Scientist: The target is chorismate mutase from Pseudonocardiaceae: MSKQNVDASQEIVTGREEIDVIDEQILDLIDRRAMVSRRIQAARIESGETRIEHARENVVIRRYQSRLGRSGTVVIMAILEMCRGKVGAVFGRRR

The starting minibinder is: SRERIRKAIKKLQKERKELKQNKKNLKNKIIDLKSELQEVKERGESEEDLERIAELKDEIIEALLMYNFTSDQIDDTEEDIEDLEEMLQ

This is the structural model for those sequences.
């Protein structure tokens, strides 16, 4: 077993462990983003606005597109879908 | 209150109109990009033409993504309008 092969194997294992930690952080941030989005939706409804401000969604999409290109556009569109609530949960289903 | 619900519906109807205009603008942009893509394909075999073709294909894909997302925004808005109108029944 060459020393270079052992070193490459250790780098792969270490890198995967680092990615696992990063992925947990990403998942936590997505969860938090969804929670914040629902709080914003509730606050908007209480102030007499629409549940979602679609112009703001498009601003966020442009930001991801600017930094990450098409892949960023696809990622943020999926995140925004997960962050959407339903009007029933905010408005009148609570009656 | 019923008045708050009616005001929300009115704001949603305005948003729906703006979203539909945005969707129409995206459709026109896609048509224009596809027309330019065809023109460059017919004229060109230069390295600049090949690069422009790749750029146009990417721009079309991005516009199509936004067109579909705008359709999702419209659907979400229409569902909100329908739910609020049912609450007034």
């Amino acid at each position: 077993m060459s020393k270079q092969n052992v070193d490459a194997s250790q780098e792969i294992v270490t890198g995967r462990e680092e990615i696992d930690v990063i992925d947990e952080q990403i998942l936590d941030l997505i969860d938090r983003r969804a929670m914040v989005s629902r709080r914003i939706q509730a606050a908007r409804i209480e102030s007499g606005e629409t549940r979602i401000e679609h112009a703001r969604e498009n601003v966020v999409i442009r930001r991801y597109q600017s930094r990450l290109g098409r892949s960023g556009t696809v990622v943020i569109m999926a995140i925004l879908e997960m962050c959407r609530g339903k009007v029933g949960a905010v408005f009148g289903r609570r009656r | 209150s019923r008045e708050r619900i009616r005001k929300a519906i009115k704001k949603l109807q305005k948003e729906r109109k703006e979203l539909k205009q945005n969707k129409k603008n995206l459709k026109n942009k896609i048509i224009d990009l596809k027309s330019e893509l065809q023109e460059v394909k017919e004229r060109g075999e230069s390295e600049e033409d090949l690069e422009r073709i790749a750029e146009l294909k990417d721009e079309i894909i991005e516009a199509l993504l936004m067109y579909n997302f705008t359709s999702d925004q419209i659907d979400d808005t229409e569902e909100d309008i329908e739910d609020l109108e049912e609450m007034l029944q």

All structures here, and all verdicts on whether binding rises, falls or holds, are computed rather than measured.

Could E15Y with E86S boost binding to the target?

Colleague: No, it likely reduces binding sharply. Binder E15, in the first helix, hydrogen-bonds to target H54 and its backbone, while E86 only grazes target R93. The mutant cannot be placed reliably, so its contacts are unknown. Tyrosine may fit poorly at 15, but the substitutions are not separated.

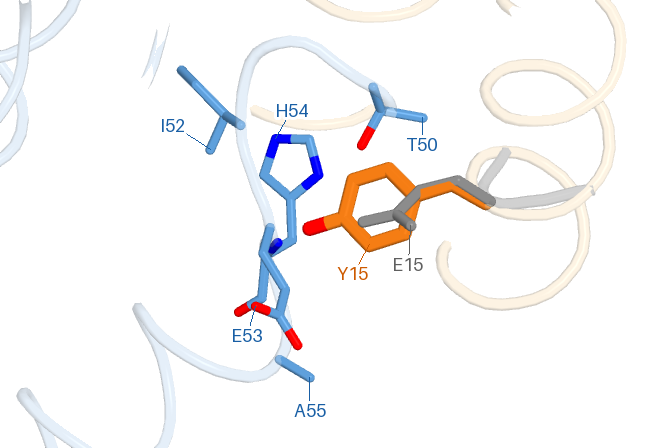
E15Y overlaid on the earlier pose near target T50, I52 and H54, with the old side chain gray, the new one orange and target residues blue. In every panel, a dashed line is a polar contact in that particular model; the text goes by what most predictions agree on, which may be fewer bonds.

Scientist: Does L65S with L84V favour binding or disfavour it?

Colleague: Disfavours it, by prediction. In the binder's second helix, L65 rests against target R70, V74 and M77, and L84 against target V87 and F91. The mutant's position is uncertain, but both replacements are smaller and plausibly cover these largely nonpolar patches less well.

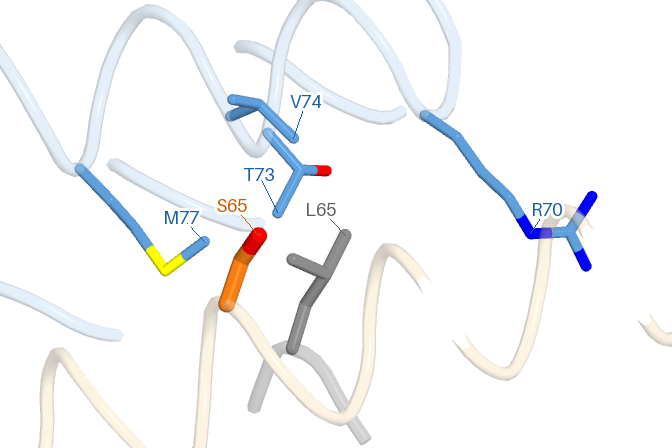
L65S with target R70, T73, V74 and M77.

Scientist: What do M66D and D72K do to binding?

Colleague: They strengthen predicted binding. Binder 66 trades contact with target M77 for a salt bridge to target R62. Binder D72 hardly reached target R84, whereas lysine lies along target E81 and pairs with its charge. Binder D76 also gains a hydrogen bond to target H54. Better charge matching probably helps, and this mutant becomes the template, the design to beat.

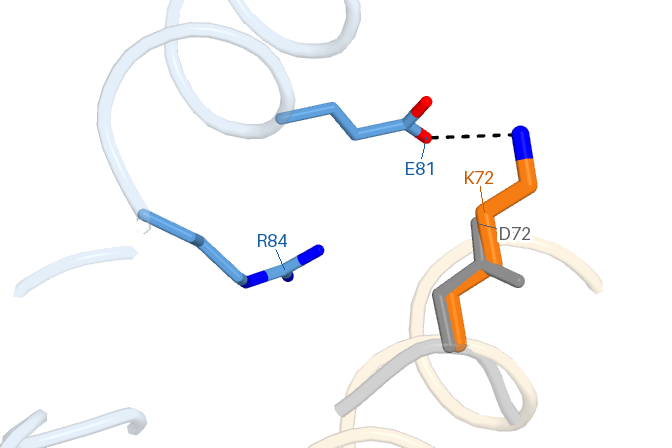
D72K with target E81 and R84.

Scientist: Is the K11V, L19Y version a better binder than the template?

Colleague: No, it is predicted to be poorer. Binder K11 hydrogen-bonds to the target's G48 backbone and forms a salt bridge with its E49. Valine can do neither, and just touches target T50. Tyrosine at 19 keeps leucine's contact with target H54 and adds a hydrogen bond, but binder E15 loses its bonds to that histidine.

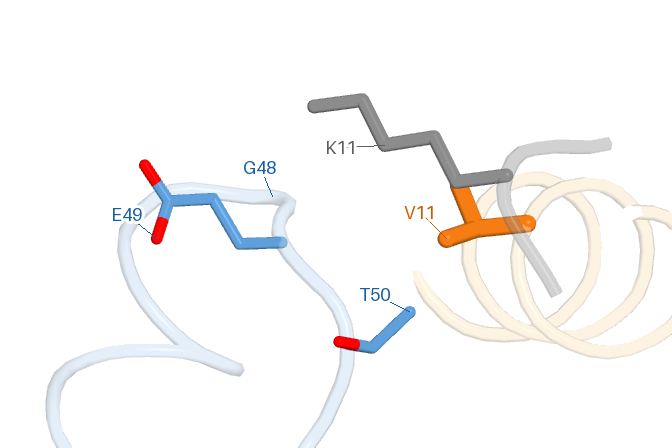
K11V with target G48, E49 and T50.

Scientist: Could L19Y with E62I improve binding?

Colleague: No, it likely reduces it. Binder E62 scarcely met target Q65 and R70, and isoleucine settles against Q65. Y19 sits on target H54 as leucine did, but binder E15 leaves H54 for target T50. The larger ring may be crowding its neighbour.

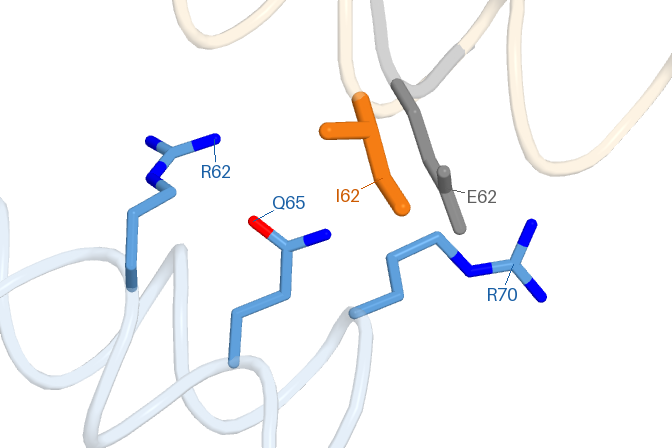
E62I with target R62, Q65 and R70.

Scientist: Do F69Y and E79A favour binding or disfavour it?

Colleague: Neither, the prediction suggests. The ring at binder 69 stays against target I61, M77 and L80, and as tyrosine it hydrogen-bonds to target E57 and R84. Alanine at 79 gives up a salt bridge to target K86. Gains and losses may cancel, and the template stays.

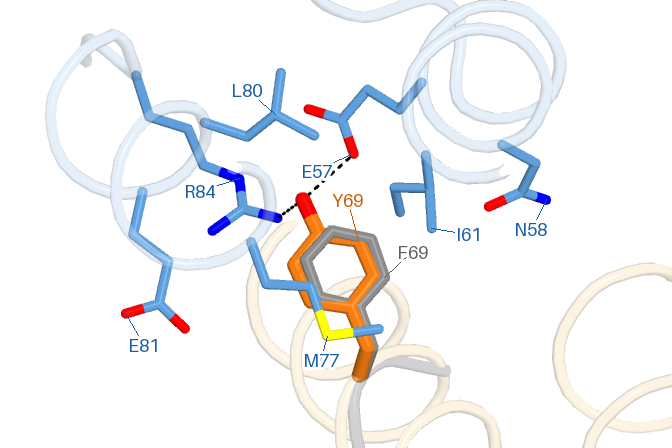
F69Y with target E57, I61, M77, L80 and R84.

Scientist: What does D58E with E62I do to binding?

Colleague: It strengthens binding in the model. Both old binder residues were only marginally in touch with target R70. The longer glutamate at 58 now forms a salt bridge with it, and I62 packs against it, although binder L65 loses that contact. Arginine suits such a pairing, with a charged tip on a nonpolar stem. This is the new template.

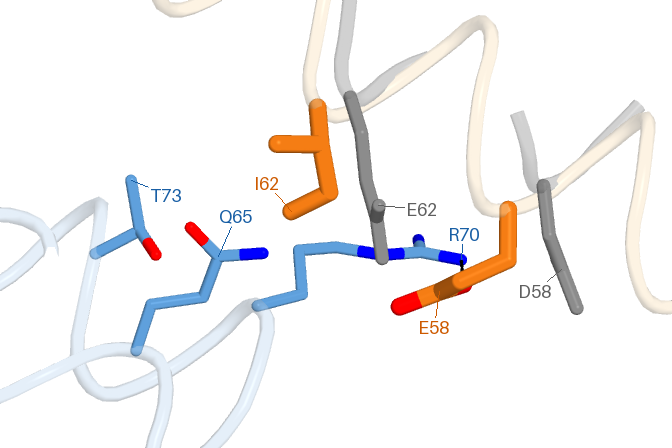
E62I and D58E with target Q65, R70 and T73.

Scientist: On this template, does K11V with L19Y make a better binder?

Colleague: No, a poorer one is predicted. V11 touches target E49 and T50 but lacks lysine's polar bonds to that loop. Y19 merely keeps the contact with target H54, while binder E15 loses a hydrogen bond to it and binder L12 comes off target T50.

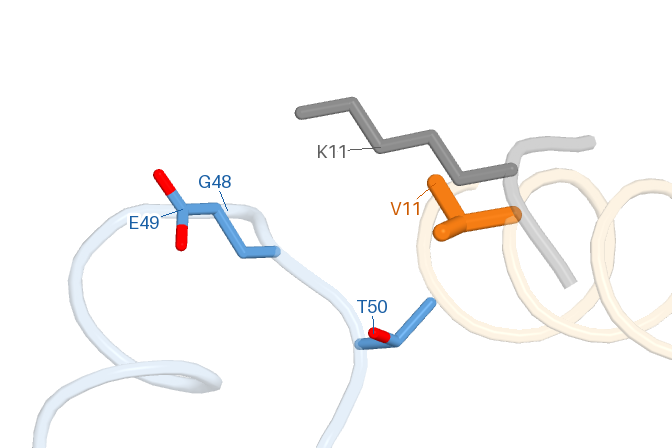
K11V beside target G48, E49 and T50.

Scientist: Could L12Y, D76E and D83N boost binding?

Colleague: No, binding likely stays level. Binder 12 remains on target T50 and adds a hydrogen bond to the target's R51 backbone. The salt bridge from binder 76 moves from target R51 to R84, and binder 83 still touches target V87. Contacts slip elsewhere, including binder L84 on V87, so the template is unchanged.

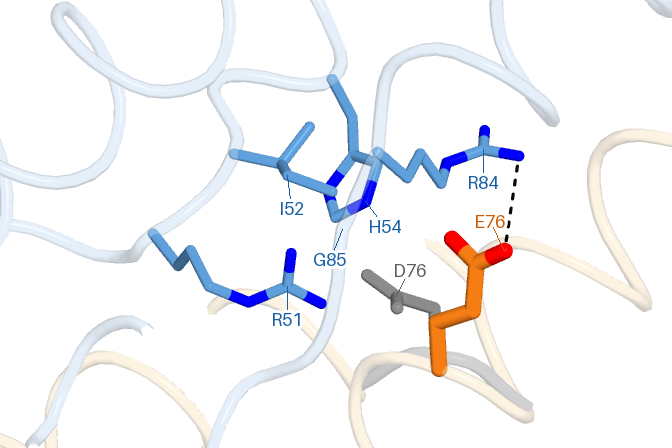
D76E with target R51, H54 and R84.

Scientist: Does K11V with L50E favour binding or disfavour it?

Colleague: It strongly disfavours predicted binding. Binder 11 again swaps its bonds to target G48 and E49 for contact with target T50, and binder R4 and E15 lose hydrogen bonds. Binder 50 has no lasting target contact either way. K11V recurs in weaker mutants, which suggests lysine matters, though the contacts don't explain the size of this drop.

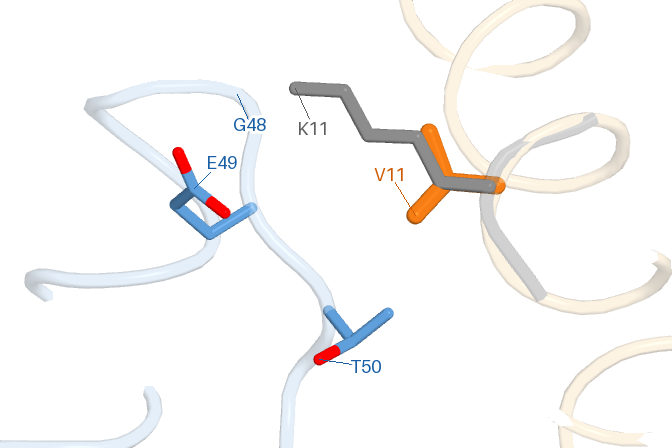
K11V near target G48, E49 and T50.

Scientist: What do A8Y and K57E do to binding?

Colleague: Nothing notable; predicted binding holds steady. Alanine at binder 8 made no stable contact, whereas tyrosine reaches target I45, G48 and F91 and hydrogen-bonds to the I45 backbone. Binder 57 stays clear of the target, and binder E15 loses its bond to target T50. The added contact brings no net gain, and neither substitution is kept.

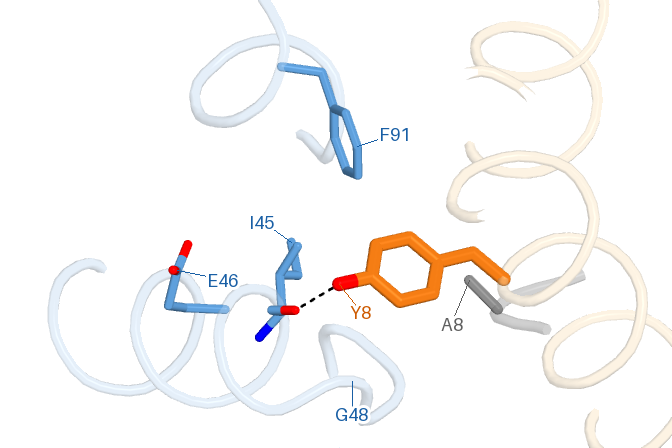
A8Y with target I45, G48 and F91.

Scientist: Is the I61L, D83I version better than the template?

Colleague: No, they are predicted to be on par, so the template stands. Binder 61 still leans on target R70, and binder 83 on target V87. Since aspartate, asparagine and isoleucine all make that contact, 83 seems undemanding.

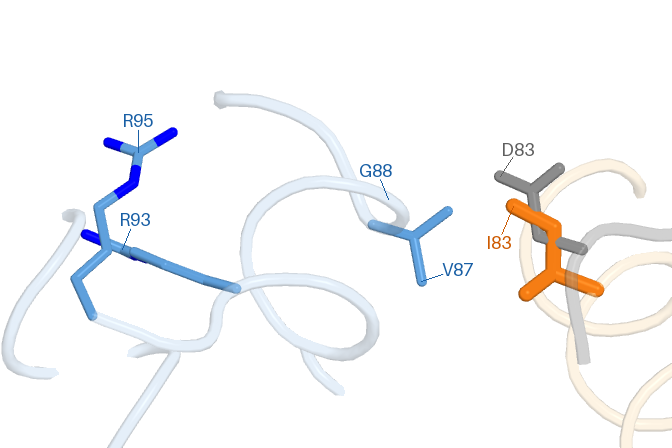
D83I with target V87, R93 and R95.

Scientist: Could A8Y, L50E and D76Y together boost binding?

Colleague: Yes, they likely do. This time Y8 nestles among target I45, T50, V87 and F91 and hydrogen-bonds to the target's R51 backbone. Binder 76 gives up its salt bridge to target R51 and, as tyrosine, lies against target E81 and R84, hydrogen-bonding to E81. Binder D80 gains a salt bridge to R84, while E50 makes no stable contact. The rings plausibly fill space well, but no substitution earns the credit alone. All three enter the template.

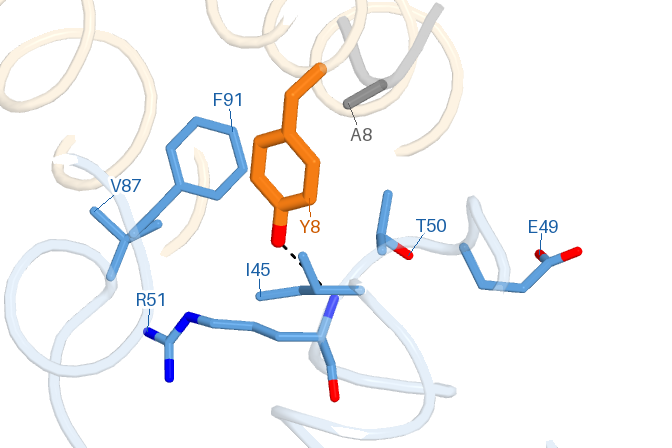
A8Y with target I45, T50, R51, V87 and F91.

Scientist: Do E50L and D66L favour binding or disfavour it?

Colleague: They disfavour it, computationally. Binder 50 remains away from the target. Leucine at 66 drops the salt bridge to target R62 and touches target M77, as the original methionine did. That fits a preference for an acid here, though an indirect effect from 50 is possible.

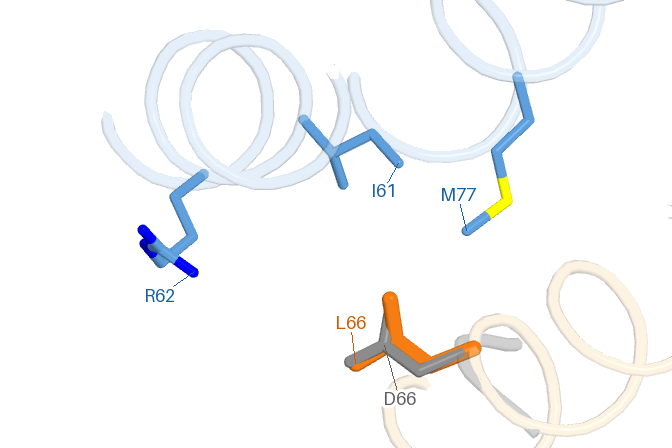
D66L with target I61, R62 and M77.

Scientist: What does Y76R with L84E do to binding?

Colleague: It greatly weakens predicted binding, and no dependable pose emerges. Arginine would replace the ring on target E81 and R84, bringing positive charge close to R84. Glutamate would put a charge where binder L84 covers the nonpolar target V87 and F91. Either could be costly.

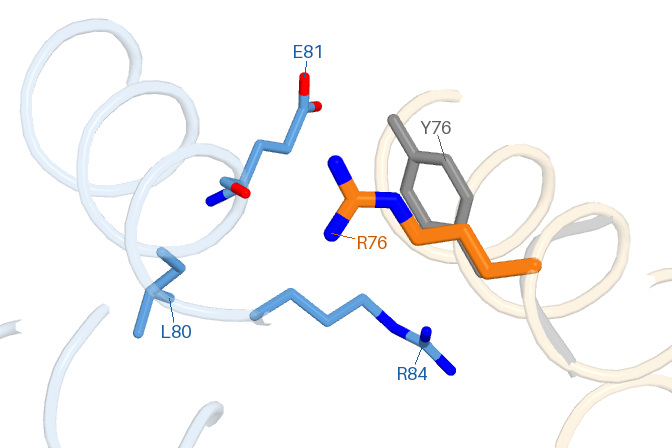
Y76R overlaid on the earlier pose near target L80, E81 and R84.

Scientist: Is the E15L, Y76S, E79L version the better binder?

Colleague: No, it is expected to be poorer. Leucine at binder 15 touches target T50 and H54 but cannot keep glutamate's hydrogen bond to T50. Serine at 76 only brushes target R51 and R84, losing tyrosine's hold on target E81, and binder D80 loses its salt bridge to R84. Binder 79 has no stable contact before or after, so the losses around 15 and 76 are the likelier cause.

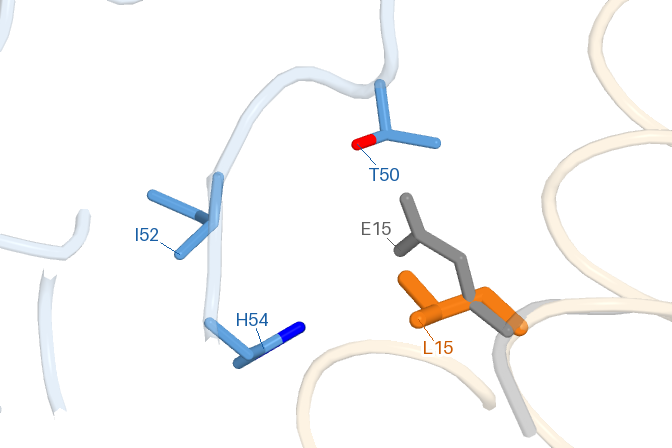
E15L with target T50, I52 and H54.

Scientist: Could R4A, I61D and Y76F improve binding?

Colleague: No, binding likely stays level, and the template remains. Phenylalanine at binder 76 still lies on target E81 and R84 without the hydrogen bond, suggesting the ring matters more than the hydroxyl. Alanine at 4 removes only faint contact with target I45 and F91. Binder D61 largely lets go of target R70, and binder E58 loses its salt bridge there, but binder L65 regains contact with R70 and binder E79 pairs with target K86, perhaps compensating.

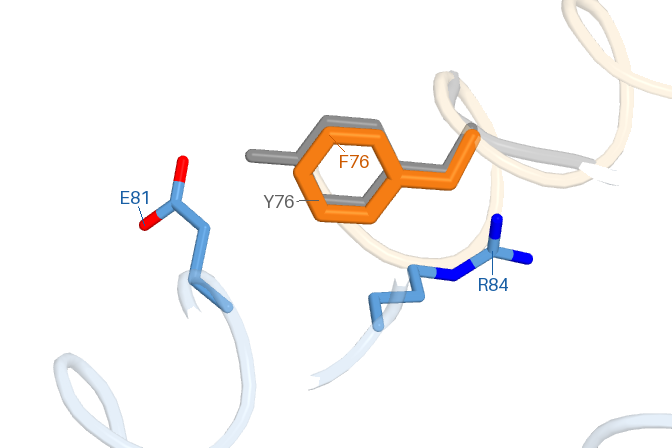
Y76F with target E81 and R84.

Scientist: Does R4H with E58A favour binding or disfavour it?

Colleague: Disfavours it, by prediction. Histidine at binder 4 rests on target F91, which arginine only skimmed. Alanine at 58 loses both packing and charge pairing with target R70. That may be the cost, although the previous mutant tolerated losing the salt bridge while keeping the glutamate.

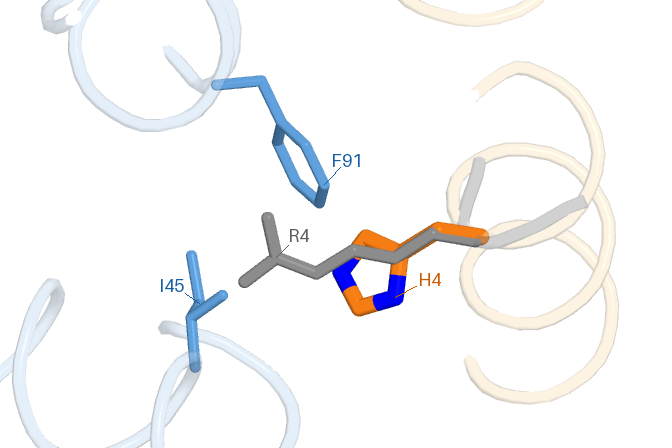
R4H with target I45 and F91.

Scientist: Which design comes out best overall?

Colleague: The template carrying A8Y, L50E, D58E, E62I, M66D, D72K and D76Y. It is predicted to bind far better than the start, with a confidently modelled interface: SRERIRKYIKKLQKERKELKQNKKNLKNKIIDLKSELQEVKERGESEEDEERIAELKEEIIIALLDYNFTSKQIDYTEEDIEDLEEMLQ

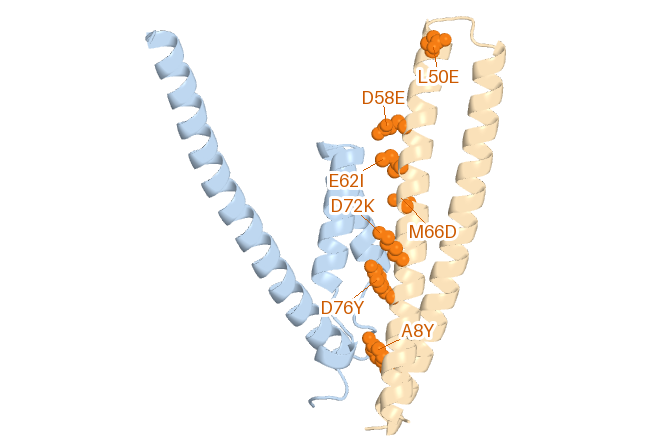
The final complex, with the target pale blue, the binder pale orange and side chains that differ from the start as orange spheres.

Scientist: What does this target want from a binder?

Colleague: The predictions favour nonpolar cover from binder L65 on target V74 and M77, an aromatic ring at 69 on target I61, M77 and L80, and binder L84 with Y8 on target V87 and F91. Around these they favour matched charges: binder E58 for target R70, with I62 alongside, binder D66 for target R62, and binder K72 for target E81. Binder 76 does well with a ring against target E81 and R84. On the first helix, K11 and E15 supply hydrogen bonds to the target's G48 to T50 loop, with L19 on target H54. Binder Q73 and D80 add polar contacts but are untested.

Most substitutions come in groups, so the cautions are inferences. The predictions argue against valine at 11, tyrosine at 19, tyrosine or leucine at 15, alanine at 58, leucine at 66, serine or arginine at 76, and shrinking L65 or L84 or placing a charge at 84.